Researcher: The target is a bacterial YdhG-like domain-containing protein.

Target sequence: MNATDDYIATFPDEVRPILTEVAEALRRALPGAEERIRYGMPAFMLSDRYALHFAGWKHHVGIYPVSPLEAELEAEVAPYRAAKDTVKLLYKNPVPTELVERIAVAMRARHP

Starting minibinder sequence: MPEILEEEDAGFVIEYAEDLIEAVASDPSSAQVKNLFRVARILLRAFENYSGEKSPSLKKAMRELRKILRSQ

A model of the two together, with the target as the first chain:
């Protein structure tokens, strides 16, 4: 059992599969990335100092940080932007797993 | 081991703190209260470690917040 799985287990039964989809998308996009808890949320390490985090909320998943992306990808991410560095995925909508993977790859590329 | 705020993370940690405040305000029984206190401690520690000049009122506010956080 890892820290991410322990975190997800604290959520209601109906939310856990959704958070698991996000975690699995990040695992696919970031093979071998260390997973730990940072600031109280799961963190997928991109380097020694940088990580991509997610947190479950009442009605959505938040992903932190997603800094501004190149124009084509940014246009696809824009409907999900909740703040400068925050991406928000509503539980009521299908998880855009391919987009999550592309975000993770882009963020990884910035933090070799 | 005390958690520290990495300088590069400050922007998104503030955004995350705003989300924590919203969650707790809408549901005071939320399990996120624990994370709000965690982030508050991390931010307080960052203020304490800031090398710039701190006003007397900021120093007083930091002392009061420190007392509240110790009672948790």
């Amino acid at each position: 059992m890892n820290a991410t799985d322990d975190y997800i287990a604290t959520f209601p039964d109906e939310v856990r599969p959704i958070l698991t989809e996000v975690a699995e998308a990040l695992r696919r996009a970031l093979p071998g990335a260390e997973e730990r808890i940072r600031y109280g949320m799961p963190a997928f390490m991109l380097s020694d100092r940088y990580a991509l985090h997610f947190a479950g909320w009442k009605h959505h998943v938040g992903i932190y940080p997603v800094s501004p992306l190149e124009a084509e990808l940014e246009a696809e991410v824009a409907p999900y932007r909740a703040a400068k560095d925050t991406v928000k995925l509503l539980y009521k909508n299908p998880v855009p797993t391919e987009l999550v993977e592309r975000i993770a790859v882009a963020m990884r590329a910035r933090h070799p | 081991m005390p958690e520290i705020l990495e300088e590069e993370d400050a922007g998104f940690v503030i955004e995350y703190a705003e989300d924590l405040i919203e969650a707790v305000a809408s549901d005071p029984s939320s399990a996120q209260v624990k994370n709000l206190f965690r982030v508050a401690r991390i931010l307080l520690r960052a203020f304490e470690n800031y090398s710039g000049e701190k006003s007397p009122s900021l120093k007083k506010a930091m002392r009061e917040l420190r007392k509240i956080l110790r009672s948790q």

Modeller: Every structure and outcome here is a computed prediction, and none rests on a binding measurement.

Researcher: The first round gives the binder methionine in place of Glu3, in its opening loop, and valine in place of Leu20, in helix 1. What happens?

Modeller: The modelled interface improves, and this design becomes the reference, the basis for further mutations and comparisons. Glu3 hydrogen-bonds to the backbone of target Tyr39, whereas the flexible, nonpolar methionine lies against target Arg38 and Tyr39. Valine keeps leucine's contact with target Trp57. Elsewhere, binder Glu15 gains contacts with target Lys84 and binder Asp27 with target Lys58, while binder Gln32 leaves target Gly56 and Trp57. Neither mutation can be credited alone.

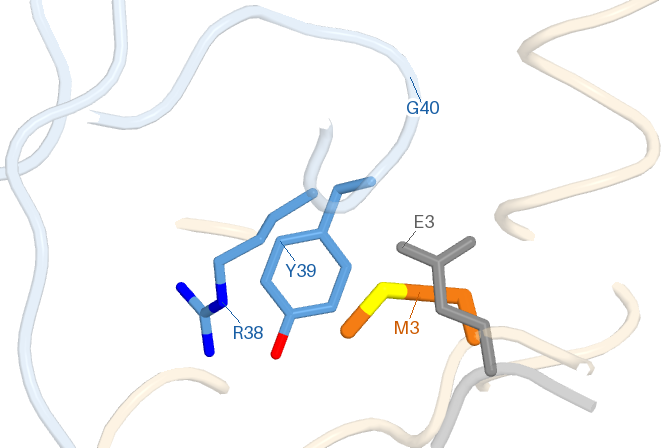
Methionine (orange) in place of binder Glu3 (gray), with target Arg38, Tyr39 and Gly40 in blue. Here and below, any dashes link polar atoms that lie close in one sampled model; the description keeps to bonds found in a majority of the models.

Researcher: What about serine in place of Asp9 and histidine in place of Glu15, both in helix 1?

Modeller: The pair scores far below the reference. Asp9 forms a salt bridge with target Arg38 and a hydrogen bond with target Tyr39, while Glu15 hydrogen-bonds to the target backbone from Lys84 to Thr86. The variant has no reliable placement, so blaming the lost carboxylates is an inference.

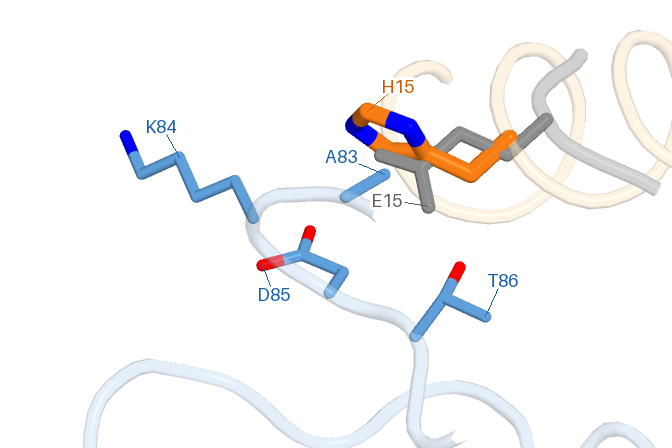
Histidine in place of binder Glu15, with target Ala83, Lys84, Asp85 and Thr86.

Researcher: And proline in place of Glu8, in helix 1, with lysine in place of Gln32, in the loop between the helices?

Modeller: That is predicted to weaken binding. Proline still touches target Tyr50 but loses the salt bridge to target Arg49. Lysine stays against target Phe11 without glutamine's hydrogen bond to the backbone of target Thr10. Both positions thus give up a polar contact, and binder Asp27 also stops resting on target Lys58.

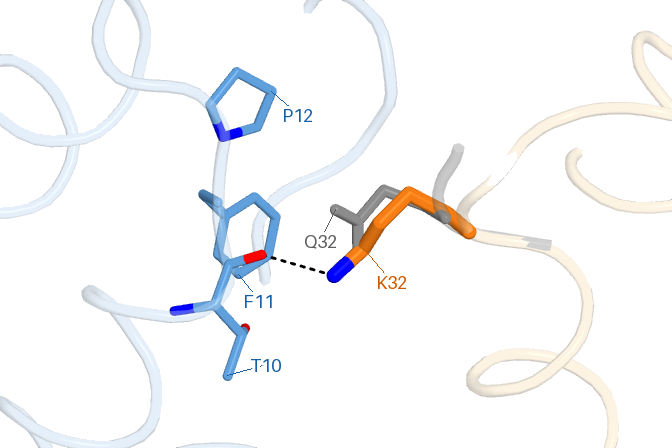
Lysine in place of binder Gln32, with target Thr10, Phe11 and Pro12.

Researcher: Next comes histidine in place of Leu5, in the opening loop, with serine in place of the binder's Arg38 and leucine in place of Ile42, in helix 2.

Modeller: The modelled interface deteriorates sharply. Leu5 and Ile42 both lie against target Tyr39, while binder Arg38 only grazes target Gly40. Disturbing the nonpolar surroundings of that tyrosine is a plausible cause, but the variant's position is too uncertain to confirm it.

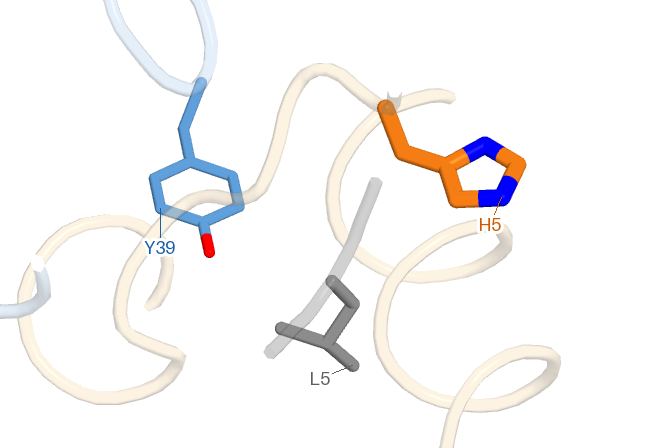
Histidine in place of binder Leu5 near target Tyr39, with the variant laid onto the reference pose.

Researcher: How does helix 1 take alanine in place of Glu8, threonine in place of Val13 and histidine in place of Glu15?

Modeller: The result is far inferior by the score. In the reference, Glu8 pairs with target Arg49, Val13 touches target Tyr39, and Glu15 holds the target loop around Asp85. Removing two carboxylates and adding a hydroxyl at a nonpolar contact could each hurt, though no dependable pose emerges to separate them.

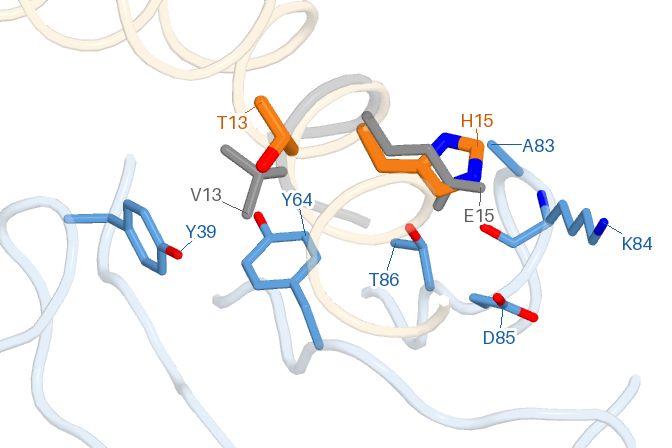
Histidine in place of binder Glu15 and threonine in place of Val13, with target Tyr39, Tyr64 and Ala83 to Thr86.

Researcher: Suppose the same helix has tryptophan in place of Glu8 and methionine in place of Val13.

Modeller: Binding is predicted to weaken greatly. Tryptophan cannot make Glu8's salt bridge with target Arg49, and methionine is longer than the valine beside target Tyr39. Lost charge or crowding may be responsible, but the new contacts cannot be trusted.

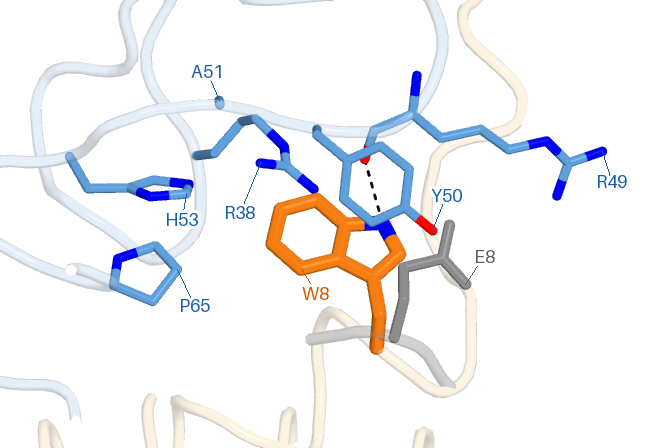
Tryptophan in place of binder Glu8, with target residues including Arg49, Tyr50 and His53.

Researcher: What comes of glutamate in place of Met3 and valine in place of Ile4, in the opening loop, plus threonine in place of Ser26, in helix 1?

Modeller: It scores about level with the reference, which is kept. Glutamate preserves methionine's contacts with target Arg38 and Tyr39 and adds a hydrogen bond to the latter's backbone. Position 4 only brushes that tyrosine either way, and position 26 has no lasting target contact. Lost contacts with target Lys84 and Thr10 may offset the new bond.

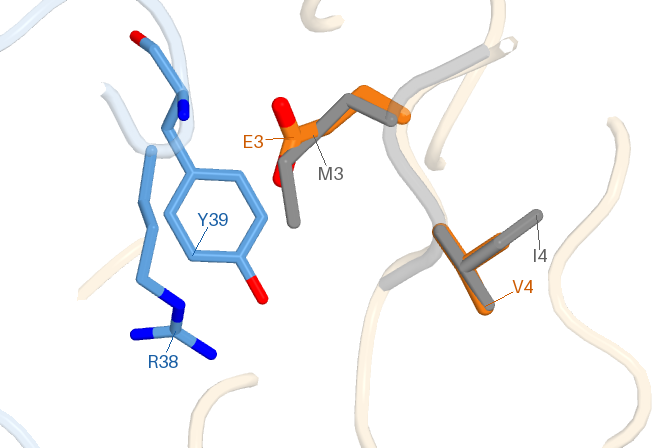
Glutamate in place of binder Met3 and valine in place of Ile4, with target Arg38 and Tyr39.

Researcher: And aspartate in place of Glu8 with threonine in place of Asp19, both in helix 1?

Modeller: This round falls far below the reference by the score. Aspartate keeps Glu8's charge but has less reach toward target Arg49. Asp19 lies against target Trp57 and hydrogen-bonds to target Tyr64, which the neutral, branched threonine may not manage. Without a credible pose, both explanations remain tentative.

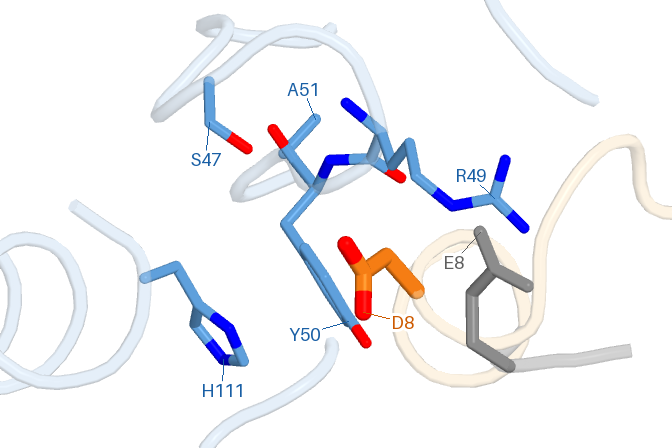
Aspartate in place of binder Glu8 near target Arg49 and Tyr50, with the variant laid onto the reference pose.

Researcher: Now take lysine in place of Glu6, in the opening loop, with lysine in place of Glu8 and glycine in place of Ala23, in helix 1.

Modeller: The modelled interface deteriorates badly. Position 6 loses its faint touch on target Tyr39. Lys8 lies against target Arg49 and Tyr50, but a positive side chain cannot form a salt bridge with arginine. Glycine removes the methyl group that meets target Trp57, and it generally destabilizes helices. Binder Gln32 also lets go of target Thr10 and Phe11.

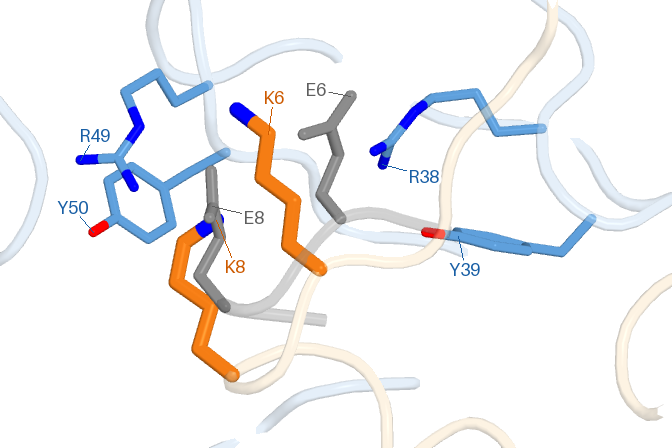
Lysines in place of binder Glu6 and Glu8, with target Arg38, Tyr39, Arg49 and Tyr50.

Researcher: What about two loop mutations, tyrosine in place of Glu6 and tryptophan in place of Asp27?

Modeller: They are predicted to weaken binding considerably. Tyr6 makes a backbone hydrogen bond to target Tyr39, which Glu6 hardly reaches, and Trp27 rests on target Trp57 and Lys58. However, Asp27's salt bridge to that lysine disappears, as does binder Glu15's bond to the backbone of target Lys84. Those losses may outweigh the added contacts.

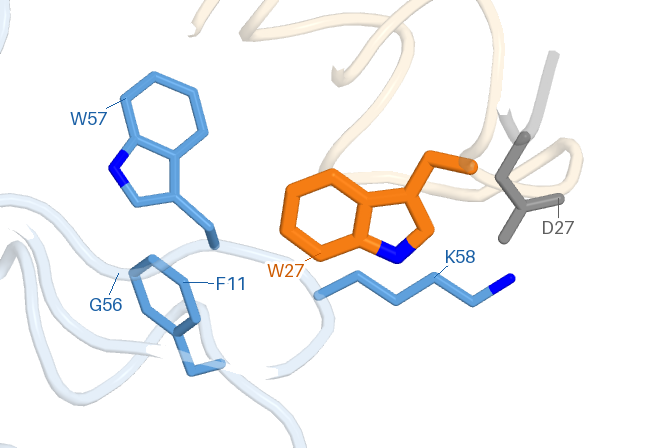
Tryptophan in place of binder Asp27, with target Phe11, Gly56, Trp57 and Lys58.

Researcher: How does methionine in place of Glu6 fare alongside glutamine in place of Glu15?

Modeller: It scores far below the reference, and the binder has no clear position on the target. Glu6 scarcely meets target Tyr39, so suspicion falls on Glu15 and its hydrogen bonds to target Lys84, Asp85 and Thr86. Glutamine would remove the like charge near Asp85, but a carboxylate may suit that backbone better. The pairing leaves this unproven.

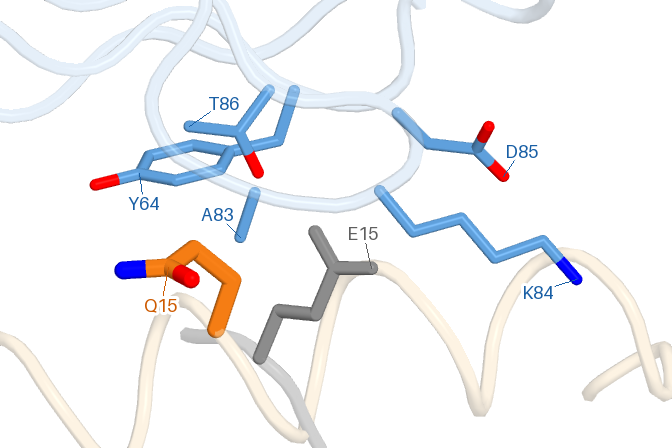
Glutamine in place of binder Glu15, with target Tyr64 and Ala83 to Thr86.

Researcher: Consider phenylalanine in place of Tyr16 and isoleucine in place of Val20, in helix 1, with phenylalanine in place of Leu43, in helix 2.

Modeller: By the score, that is greatly inferior. Tyr16 sits among target Tyr39, Met41, Trp57 and Tyr64 and hydrogen-bonds to the Tyr39 backbone. Val20 touches target Trp57, and Leu43 touches target Tyr39. The mutations remove a hydroxyl and enlarge two side chains, possibly spoiling the fit, though no reliable arrangement shows how.

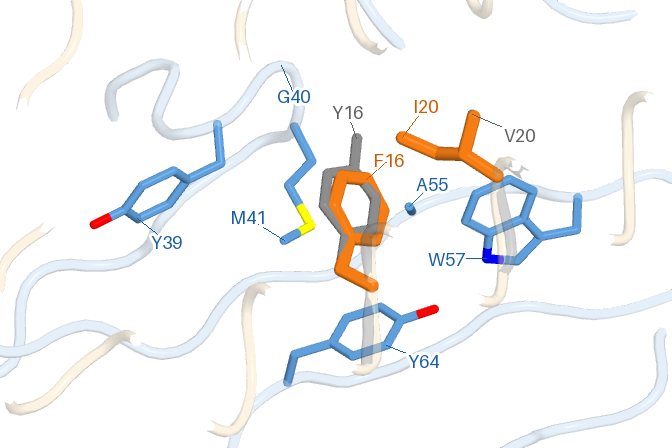
Phenylalanine in place of binder Tyr16 and isoleucine in place of Val20, with target Tyr39, Met41, Trp57 and Tyr64.

Researcher: What follows from arginine in place of Gln32, in the connecting loop, with arginine in place of Val33 and aspartate in place of Val39, in helix 2?

Modeller: These are predicted to strengthen binding, and all three enter the reference. Arg32 stays against target Phe11 and hydrogen-bonds to target Thr10, where glutamine bonds to the backbone. Position 33 has no persistent target contact before or after. Binder Val39 skims target Tyr39 and Gly40, and aspartate only the glycine. Binder Glu15 leaves target Lys84, and binder Tyr16 loses its bond to target Tyr39, so the contacts do not readily explain the gain.

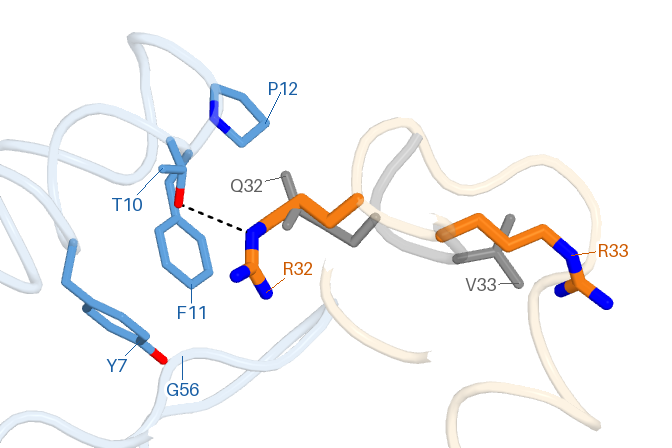
Arginines in place of binder Gln32 and Val33, with target residues including Tyr7, Thr10 and Phe11.

Researcher: And leucine in place of Glu15, with threonine in place of Asp27 and serine in place of Arg32 in the connecting loop?

Modeller: The modelled interface deteriorates steeply. Leucine touches target Ala83 and Lys84, but its side chain cannot replace glutamate's hydrogen bonds to target Asp85 and Thr86. Threonine loses the salt bridge to target Lys58, and the short serine loses target Thr10 and Phe11. Polar contacts vanish at all three sites, so their shares are unknown.

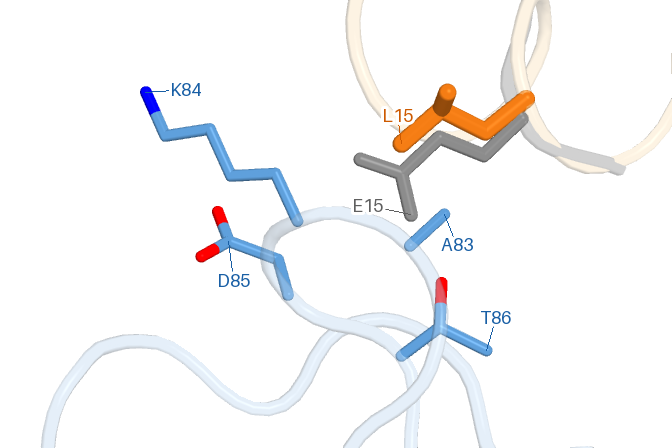
Leucine in place of binder Glu15, with target Ala83 to Thr86.

Researcher: In the opening loop, what do serine in place of Met1 and valine in place of Ile4 do?

Modeller: Predicted binding is essentially unchanged, and the reference stays. Neither residue at position 1 engages the target steadily. Ile4 makes a backbone hydrogen bond to target Tyr39, whereas valine only grazes it, suggesting that this bond is dispensable.

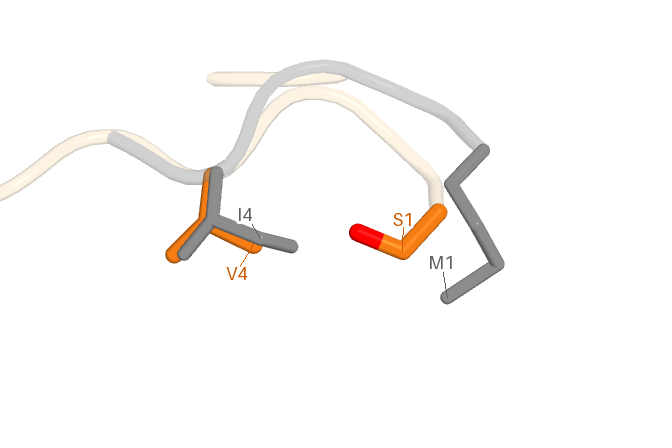
Serine in place of binder Met1 and valine in place of Ile4, with no target residue near enough to draw.

Researcher: In the same loop, how about glutamate in place of Met3 and arginine in place of Glu6?

Modeller: The variant is comparable by the score and is not carried forward. Glutamate again keeps the contacts with target Arg38 and Tyr39 and bonds to the tyrosine's backbone. Arg6 trades a marginal touch on that tyrosine for a position near the like-charged target Arg38 and Arg49. The effects may be small or may cancel.

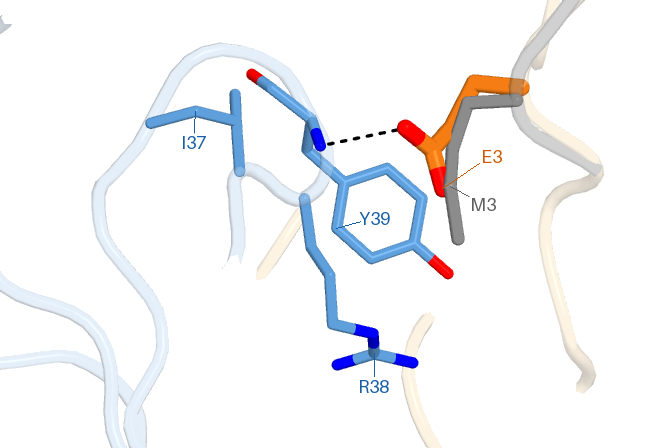
Glutamate in place of binder Met3, with target Ile37, Arg38 and Tyr39.

Researcher: What happens with tyrosine in place of Ile4, plus alanine in place of Glu8 and histidine in place of Phe12 in helix 1?

Modeller: It scores far below the reference and cannot be placed with confidence. In this reference, Ile4 has its backbone bond to target Tyr39, Glu8 leans on target Tyr50, and Phe12 nestles among target Tyr39, His53, Tyr64 and Pro65. The smaller, more polar histidine probably suits that aromatic site poorly, although its effect is not isolated.

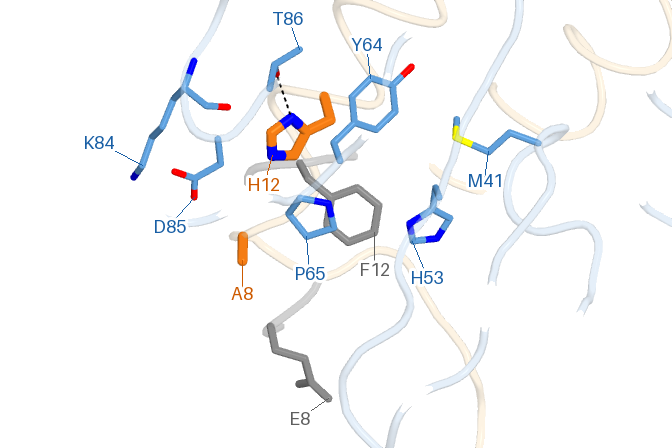
Histidine in place of binder Phe12 and alanine in place of Glu8, with target residues including His53, Tyr64 and Pro65.

Researcher: And arginine in place of Glu6 together with arginine in place of Ala25, near the end of helix 1?

Modeller: The modelled interface holds about steady, leaving the reference in place. Arg6 again sits near target Arg38 and Arg49, but turns glutamate's slight contact with target Tyr39 into a backbone hydrogen bond. Position 25 has no stable target contact with either residue.

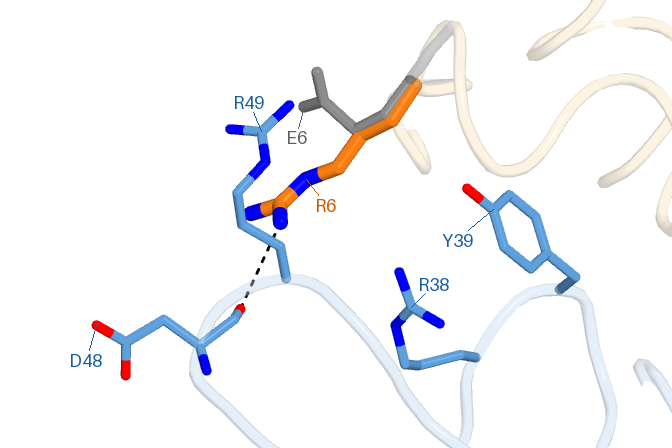
Arginine in place of binder Glu6, with target Arg38, Tyr39, Asp48 and Arg49.

Researcher: Which design is best overall?

Modeller: The current reference, which scores far above the start and has a confidently predicted interface. It carries methionine in place of Glu3, valine in place of Leu20, arginines in place of Gln32 and Val33, and aspartate in place of Val39.

Final sequence: MPMILEEEDAGFVIEYAEDVIEAVASDPSSARRKNLFRDARILLRAFENYSGEKSPSLKKAMRELRKILRSQ

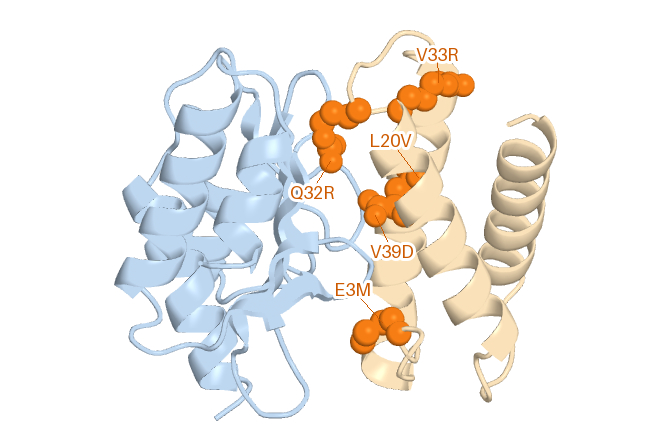
The whole final complex, with the target pale blue, the binder pale orange and side chains that differ from the start as orange spheres.

Researcher: So what does this target want from a binder?

Modeller: The predictions favor nonpolar and aromatic side chains against its aromatic residues, mostly from helix 1. Binder Leu5, Val13 and Ile42 gather around target Tyr39, binder Phe12 and Tyr16 meet target Tyr64 and its neighbours, and the compact binder Val20 and Ala23 rest on target Trp57.

They also favor carboxylates around that core: binder Asp9 at target Arg38, Glu15 at target Asp85 and Thr86, Asp19 at target Tyr64, and Asp27 at target Lys58. Every variant replacing binder Glu8, beside target Tyr50, scores lower, although its salt bridge is not among the final contacts. A long hydrogen-bonding residue at binder position 32 appears to suit target Thr10 and Phe11.

Binder positions 1, 3, 4, 6, 25 and 26 tolerate some substitutions. The predictions disfavor combinations that remove or shorten the interface carboxylates, or that add bulk or polarity to the nonpolar core. Because every round changes several residues, these preferences are firmer for the combinations than for any single position.